A minibinder against a Eubacteriales esterase

The target is 1-alkyl-2-acetylglycerophosphocholine esterase from Eubacteriales, or possibly one domain of it: MKIRTEDENFVIDSILKECAADPEDSLFSIIDTKKIGLMGHSLGGATSAQIGRERDDIDAVIVLDGTMLGEEIAFENNTVVISDKPYPVPLLNIYAEDHYNNAVRLEKDTYSNFIASKNGICTYETVFKNAGHLNFTDLPLFSPVLAKTLGVGTVDSLQCIETMNDVVLTFFNSYLKDSGVPEIEKEY

The starting binder has 92 residues: HDDDQLILPLIITRRDDNGGLADVETVVIFLVVNEDDDDDELEIIKELLERLLGIAERGVDRSARERGDSSRRRFFIASFFLYFYFNFLSKS

Backbone model:
Amino acid sequence: MKIRTEDENFVIDSILKECAADPEDSLFSIIDTKKIGLMGHSLGGATSAQIGRERDDIDAVIVLDGTMLGEEIAFENNTVVISDKPYPVPLLNIYAEDHYNNAVRLEKDTYSNFIASKNGICTYETVFKNAGHLNFTDLPLFSPVLAKTLGVGTVDSLQCIETMNDVVLTFFNSYLKDSGVPEIEKEY
Amino acid sequence: HDDDQLILPLIITRRDDNGGLADVETVVIFLVVNEDDDDDELEIIKELLERLLGIAERGVDRSARERGDSSRRRFFIASFFLYFYFNFLSKS
């Protein structure tokens, strides 16, 4: 599957260009260009993870209930070939419980996310109990009926978002601000 | 090493022109910014955010023009992550 990364790469390139263009620019000069993290939800997770593998200036990546589709590098003998190169930066996969359980049941050792986590240099996985795919968005706060139809779990939606924010901040504090090893539970 | 550092999320949300919520793509770029003063810190961050959002809109608008797509994709920037954005900033 081809993943479009052009928009995100354009934004990253443009920010770096602005930071480099005028060292006296008081706004862009406060950015530490050696400390860039990416996160994405669903397909945005696949995009973020692909960019984090392909660029050399991304320092940490979170996949938020996504499938790491960019790890699928070939199709040979009727089988998808998954990258055997270790994921090169700290990586955190955050799963809704139903996503994780389905992946374990249906794919387990062949699931791209699990292979990347097993083979990566610094990887974490966590499962949000009773969460669904859309719990990792604001949708259930604004439109509970639509969210329930499309994929919310039974967890309290606001609490889920607050826990997600704490986990995300903990991970990026560790790998963007050098704040030690993150304490990330196997489940929340 | 004496400077305080803040993690600043830049949220990019896209929606394909099929109109389904399942086609929403959200990516967050996290930047580390060095705080230089406490008195005008918030105003500097606000102005930086406005400049960063302008860059993100050019990226989204460029792609739409290249495809000949007139949809209003840029209005989805941060639409599903507003609570995350404000809550995350208050904690960092």

The site is a target strand with helices around it. The binder's second strand pairs with target G37, M39 and H41, and its first strand reaches target V11 and F172. Its first helix lies against target F10, I15 and F28, while its second meets target D138 and the helix carrying E162, N165 and L169.

All structures and binding changes here come from computational prediction, and none is measured. Each round mutates the current lead, the best design so far, and mutations always name binder residues.

Round 1. E25→A, F80→G and F88→Q alter the starting design. E25 hydrogen-bonds to target T47, F80 touches target T137 and L139, and F88 rests on target L169. The modeled complex suggests that these mutations loosen binding. Q88 still reaches L169, but A25 and G80 hardly meet the target, so removing those two side chains is the likely cost.

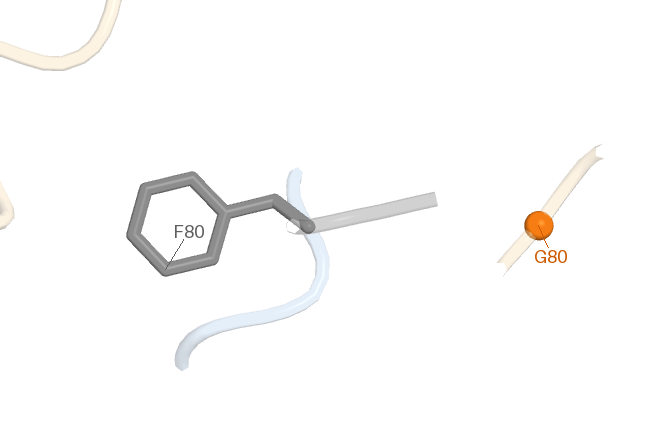
F80→G, with the old binder overlaid on the new pose, old in gray and new in orange; target residues, blue elsewhere, are too distant to draw. These views use one predicted model apiece and draw its polar contacts as dashes; the discussion ignores those that don't recur across predictions.

Round 2. The mutations are V27→M, L48→P, S63→K and F88→L. V27 meets target E8, G44 and T47, L48 sits among target L27, F28, I30 and I31, and S63 hydrogen-bonds to target D7. Relative to the current lead, predicted binding deteriorates. M27 and L88 keep their partners, but K63 loses the hydrogen bond and P48 retains only L27. Proline may also disturb the first helix.

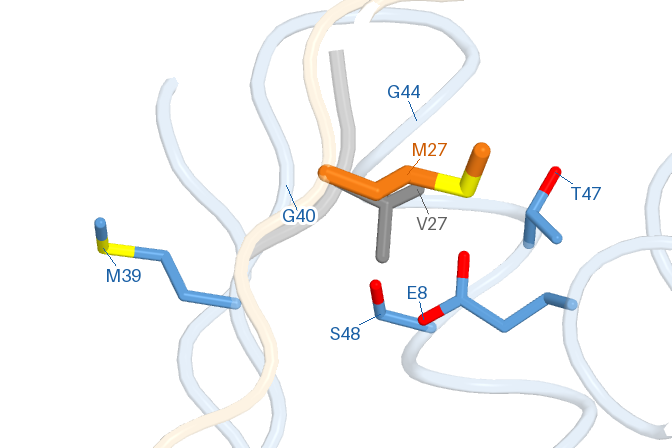
V27→M near target E8, G44 and T47.

Round 3. I29→L and V33→L accompany Y83→P and F84→W. Y83 touches target L141, L158 and I161 and hydrogen-bonds to target E162, while F84 lies against target M39 and V168. The set seems to leave predicted affinity about intact, and the lead stays. Both leucines keep nonpolar contacts, and W84 gains a hydrogen bond to target N165, which may offset the near-total loss of contact at P83.

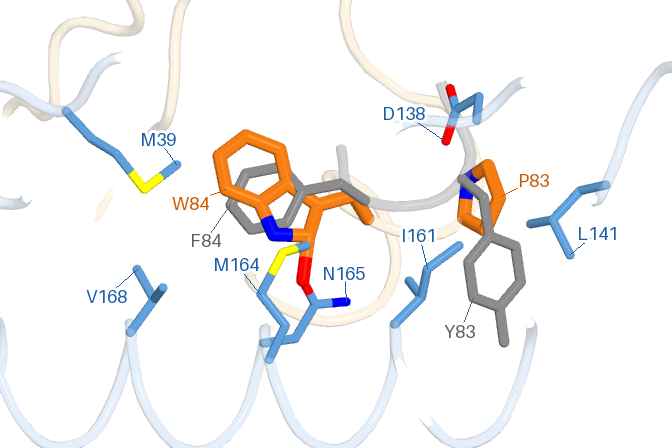
F84→W and Y83→P with target M39, D138, L141 and N165.

Round 4. This round makes V27→H, N34→W and F81→N. V27 lies against target E8 and G44, N34 bonds to the backbone of target I30, and F81 touches target H41. The model suggests looser binding than the current lead's. H27 adds a hydrogen bond to E8 and W34 leans on I30, but N81 leaves H41. That lost aromatic contact may outweigh the gains.

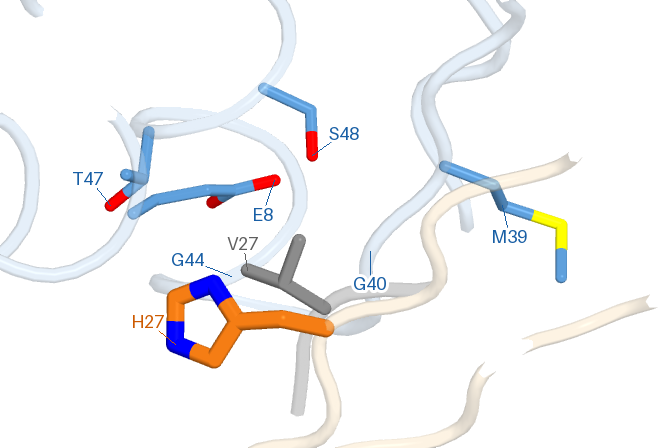
V27→H beside target E8, G44 and T47.

Round 5. The mutations are D16→I, G59→A, F84→L and N87→H. D16 forms a salt bridge with target R4, F84 touches target M39, M164, N165 and V168, and G59 and N87 only graze the target. Predicted binding improves, and all four enter the new lead. I16 finds target L43, A59 meets target D7 and F10, and L84 keeps M39 and N165. H87 lies along target N165 and L169 and hydrogen-bonds to target D166. Filling loosely occupied spots probably helps, as may alanine's preference for helices, but no mutation can be credited alone.

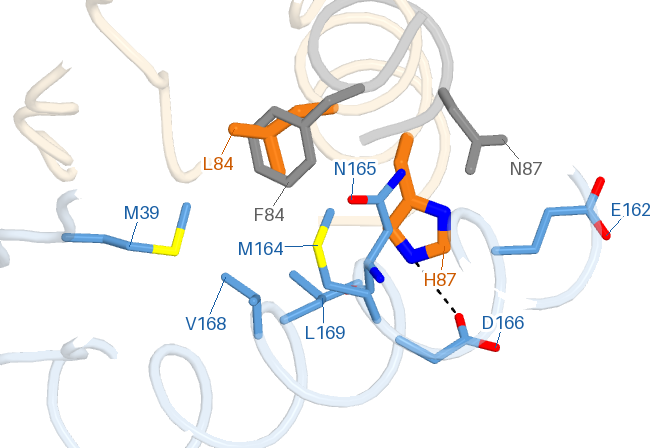
F84→L and N87→H with target M39, N165, D166 and L169.

Round 6. L52→K, A56→F and Y83→K come together. L52 touches target I15, A56 skims target V11, and Y83 spans target D138, L141, L158 and I161. Computed affinity seems essentially unaffected, and the mutations are not kept. K52 has no lasting contact, F56 rests on V11, and K83 keeps most of tyrosine's neighbors. The gains and losses may cancel.

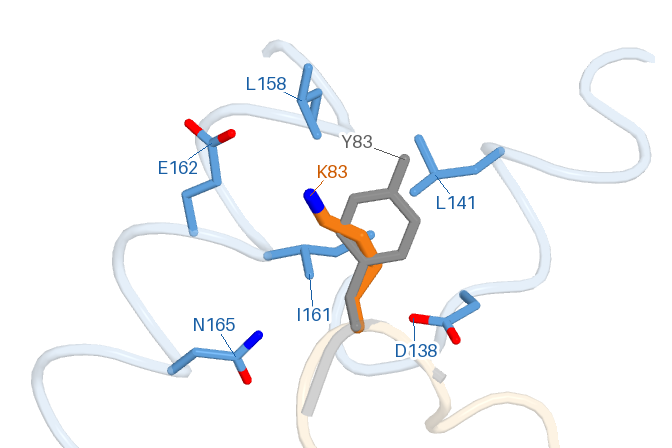
Y83→K among target D138, L141, I161 and E162.

Round 7. The mutations are V33→I, S79→L and Y83→R. V33 touches target I30 and I31, S79 brushes target D138 and F142, and Y83 no longer hydrogen-bonds to target E162 in this lead. The modeled complex suggests tighter binding, and all three are carried forward. R83 forms a salt bridge with E162 while lying against target D138 and I161. Arginine's long stem and charged tip plausibly suit this partly nonpolar, partly acidic patch, although I33 and L79, with unchanged partners, may contribute.

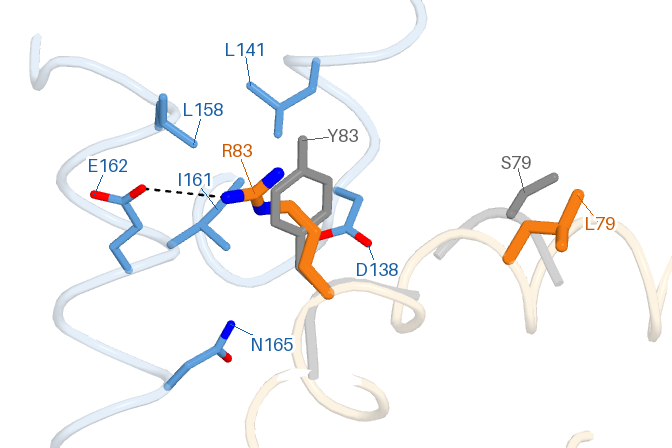
Y83→R and S79→L with target D138, I161 and E162.

Round 8. I12→Y, I16→R and I33→L replace isoleucines that touch target V11, L43 and the I30 and I31 pair, respectively. Against the current lead, predicted binding declines. All those contacts survive, and R16 adds a hydrogen bond to the backbone of target R4. The contacts do not clearly explain the result.

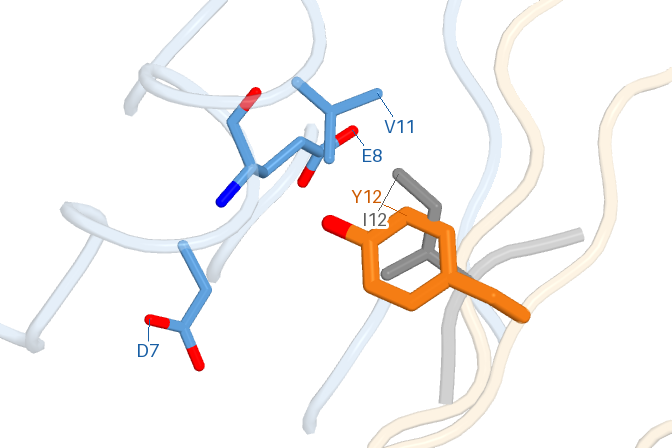
I12→Y near target D7, E8 and V11.

Round 9. This round makes Q5→H, L31→F, R83→Q and F88→M. Q5 bonds to target K177, L31 touches target I36, R83 pairs with target E162, and F88 covers target V168, L169 and F172. The combination seems to preserve predicted affinity and is not adopted. Q83 trades the salt bridge for hydrogen bonds to target D138 and N165, F31 adds target I15 and I31, and M88 gives up F172. The salt bridge thus appears replaceable when other contacts compensate.

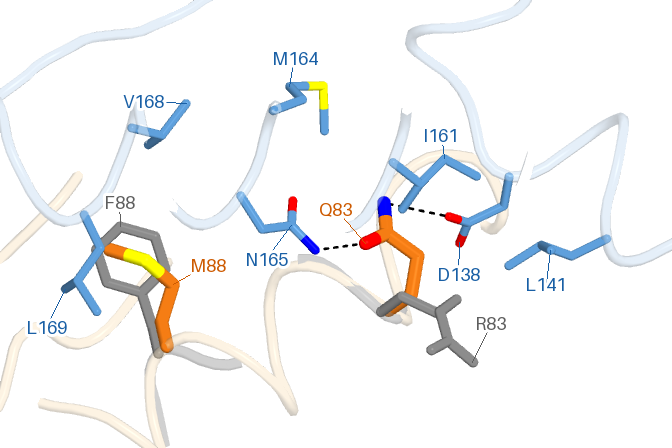
R83→Q and F88→M with target D138, N165, V168 and L169.

Round 10. The mutations are E25→G, I44→T, R51→D and F81→Y. E25 bonds to target T47, I44 is marginal to the interface, R51 pairs with target E18, and F81 touches target H41 and T137. In the model, binding loosens. Y81 hydrogen-bonds to H41, but G25 loses T47 and D51 cannot form a salt bridge with an acid. Either loss could matter, and glycine may also weaken the strand.

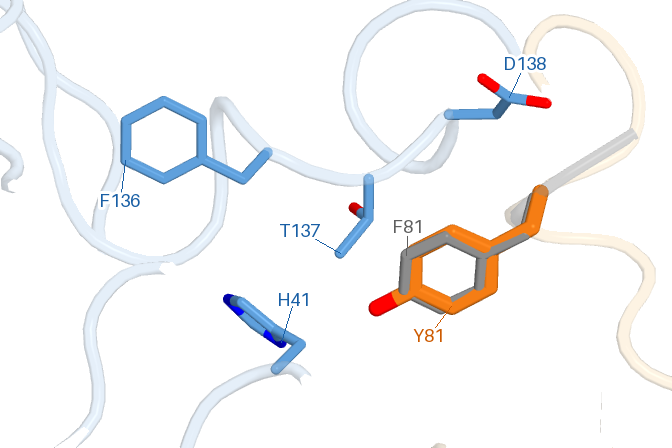
F81→Y beside target H41, F136, T137 and D138.

Round 11. E25→K, T26→L, I29→V and R62→I are combined. E25 sits near the like charge of target E8, T26 pairs with target H41, I29 touches target V11 and L38, and R62 lies on target F10. Computed binding deteriorates relative to the current lead. K25 forms a salt bridge with E8, but binder R14 loses its own, and V29 no longer reaches V11. The charge reversal may merely exchange one ion pair for another while packing thins.

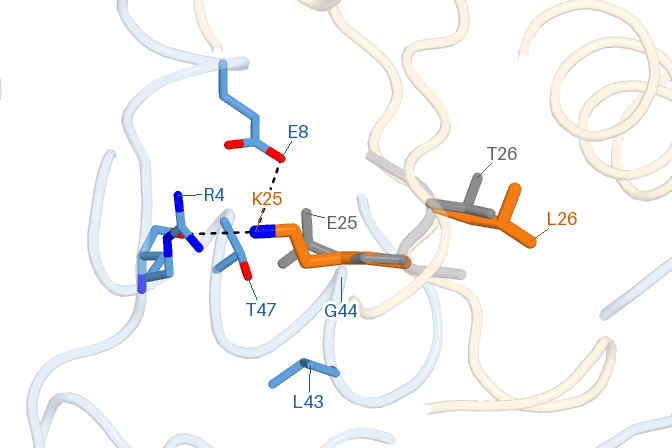
E25→K and T26→L with target R4, E8, L43 and T47.

Round 12. The mutations are A22→L, E25→T and I33→V. A22 has no stable target partner, E25 meets target G44 and T47, and I33 meets target I30 and I31. They seem to diminish predicted affinity. L22 stays uninvolved, T25 switches to target R4, and V33 keeps only I30. Reduced contact toward both ends of the second strand is a plausible cause.

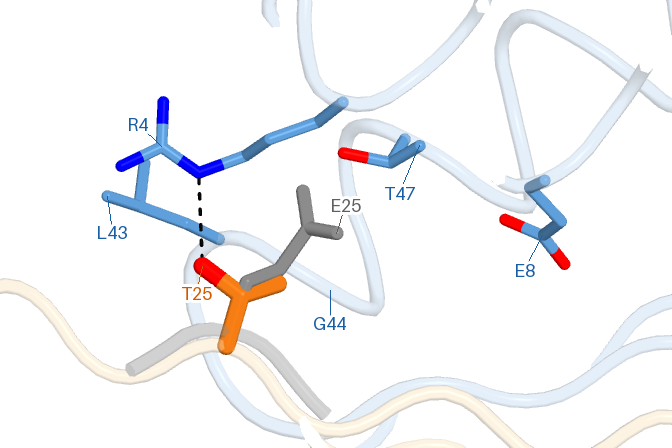
E25→T near target R4, G44 and T47.

Round 13. This round makes V32→I, R58→K, R62→S and R83→A. V32 touches target D32, K35 and L176, R62 and, faintly, R58 meet target F10, and R83 reaches target I161 and E162. The modeled complex points to weaker binding. I32 exchanges K35 for target K177, S62 leaves F10, and A83 retains only a backbone hydrogen bond to target D138. The two short side chains probably leave useful surface uncovered.

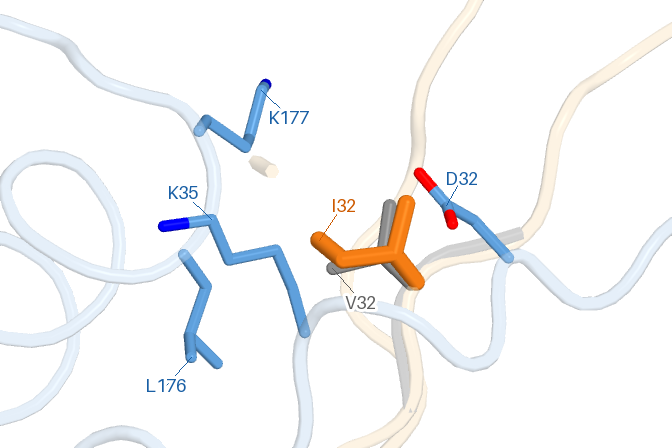
V32→I among target D32, K35, L176 and K177.

Round 14. The mutations are H1→G, R14→N, I33→V and R83→N. H1 has no lasting target contact, I33 touches target I30 and I31, and R14 and R83 form salt bridges with target E8 and E162. Predicted binding falls below the current lead's. V33 keeps its partners, N14 hydrogen-bonds to target D7 and N83 touches target I161, but both salt bridges vanish, which may explain the decline.

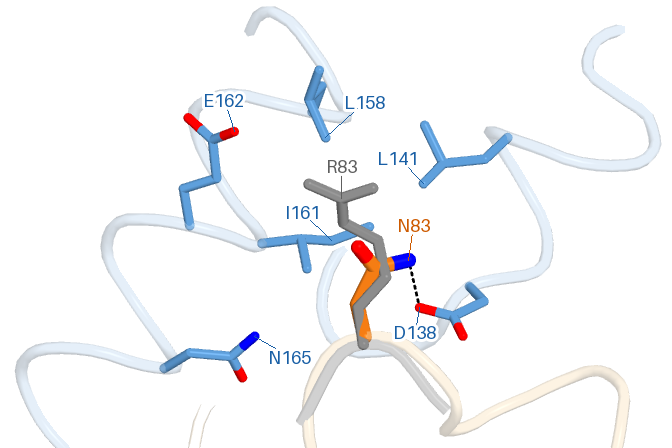
R83→N with target D138, I161 and E162.

Round 15. L48→H, L52→E, L82→H and F88→W span both helices. L48 and L52 together cover target I15, L27, F28, I30 and I31, L82 makes a backbone bond to target D138, and F88 reaches target F172. The set seems to diminish predicted affinity greatly. H48 keeps only L27, E52 keeps only F28, and W88 loses F172, while H82 still bonds to D138. Two polar side chains on a hydrophobic patch are a likely cause, and the backbone bond from binder T26 to target H41 is also lost.

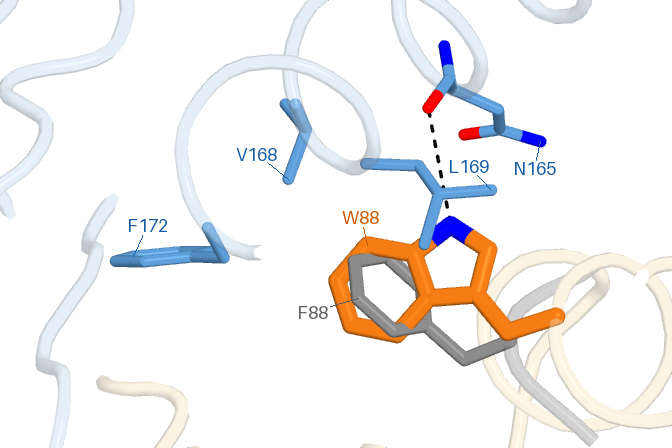
F88→W beside target N165, V168, L169 and F172.

Round 16. The mutations are D2→N, T26→P and L82→P. D2 grazes target K177, while T26 and L82 make backbone hydrogen bonds to target H41 and D138. The model suggests that binding loosens. P26 keeps its bond, whereas P82 loses its own and rests against target D138 and F142. Proline has no amide hydrogen to donate and may shift its neighbors, since binder F80 loses target L139 and F142.

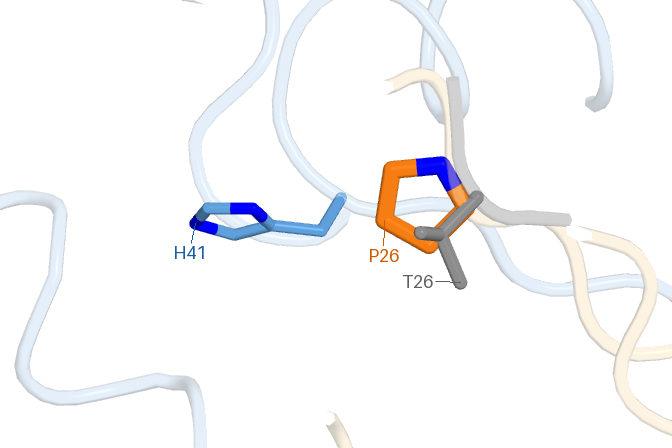
T26→P next to target H41.

Round 17. This round makes I16→D, R67→D and L84→F. I16 touches target L43, R67 pairs with target E6, and L84 meets target N165 and V168. Relative to the current lead, predicted binding deteriorates sharply. D16 finds no stable partner, D67 loses the salt bridge, and F84 keeps only N165. Two mutations undo parts of round 5, which supports a role for I16 or L84, though the charge reversal at 67 may share responsibility.

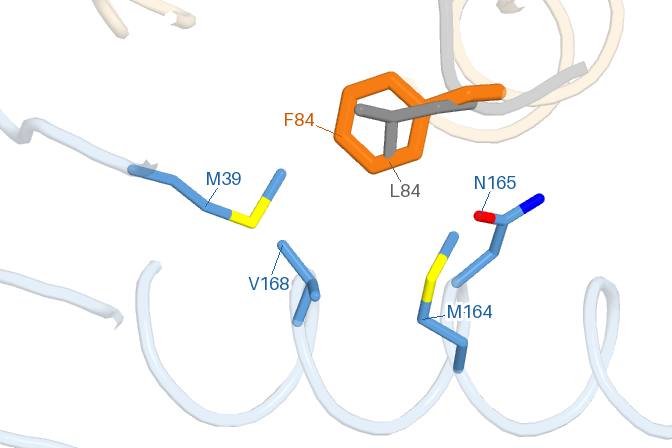
L84→F among target M39, M164, N165 and V168.

The best design overall comes from round 7. It carries D16→I, V33→I, G59→A, S79→L, Y83→R, F84→L and N87→H, has a confidently modeled interface, and is predicted to bind far better than the start.

Its sequence is: HDDDQLILPLIITRRIDNGGLADVETVVIFLVINEDDDDDELEIIKELLERLLGIAERAVDRSARERGDSSRRRFFIALFFLRLYFHFLSKS

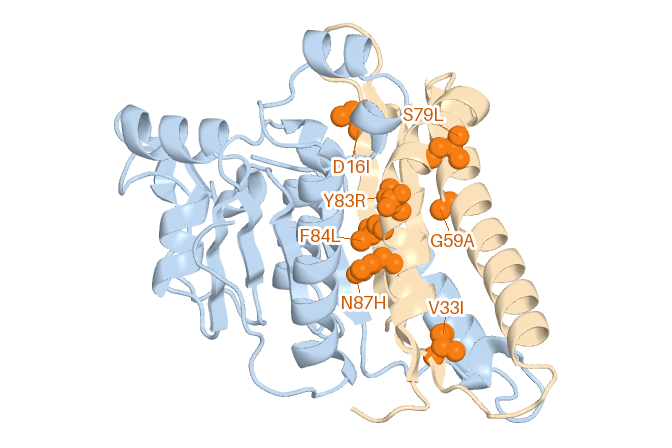
The final complex, with the target pale blue, the binder pale orange, and side chains that differ from the start as orange spheres.

The predictions favor a binder that pairs residues 26 to 34 with the target's backbone and surrounds that pairing with nonpolar side chains. Binder I29, F30 and I33 supply these along the strand, L48 and L52 cover the patch around target F28, and F80 and F81 sit near target T137 and L139. The favored combination also has aliphatic residues at binder 16 and 84, alanine at 59, and histidine at 87 facing target D166.

Among polar binder residues, the models favor keeping E25 by target T47, and R14, R51 and R67 opposite target E8, E18 and E6. Position 83 is more tolerant, though arginine there reaches target E162. They disfavor polar residues or proline at 48, proline at 82, small residues at 80 and 81, and acids at 51 or 67. Because every mutation is tested in company, these preferences are inferences from combinations.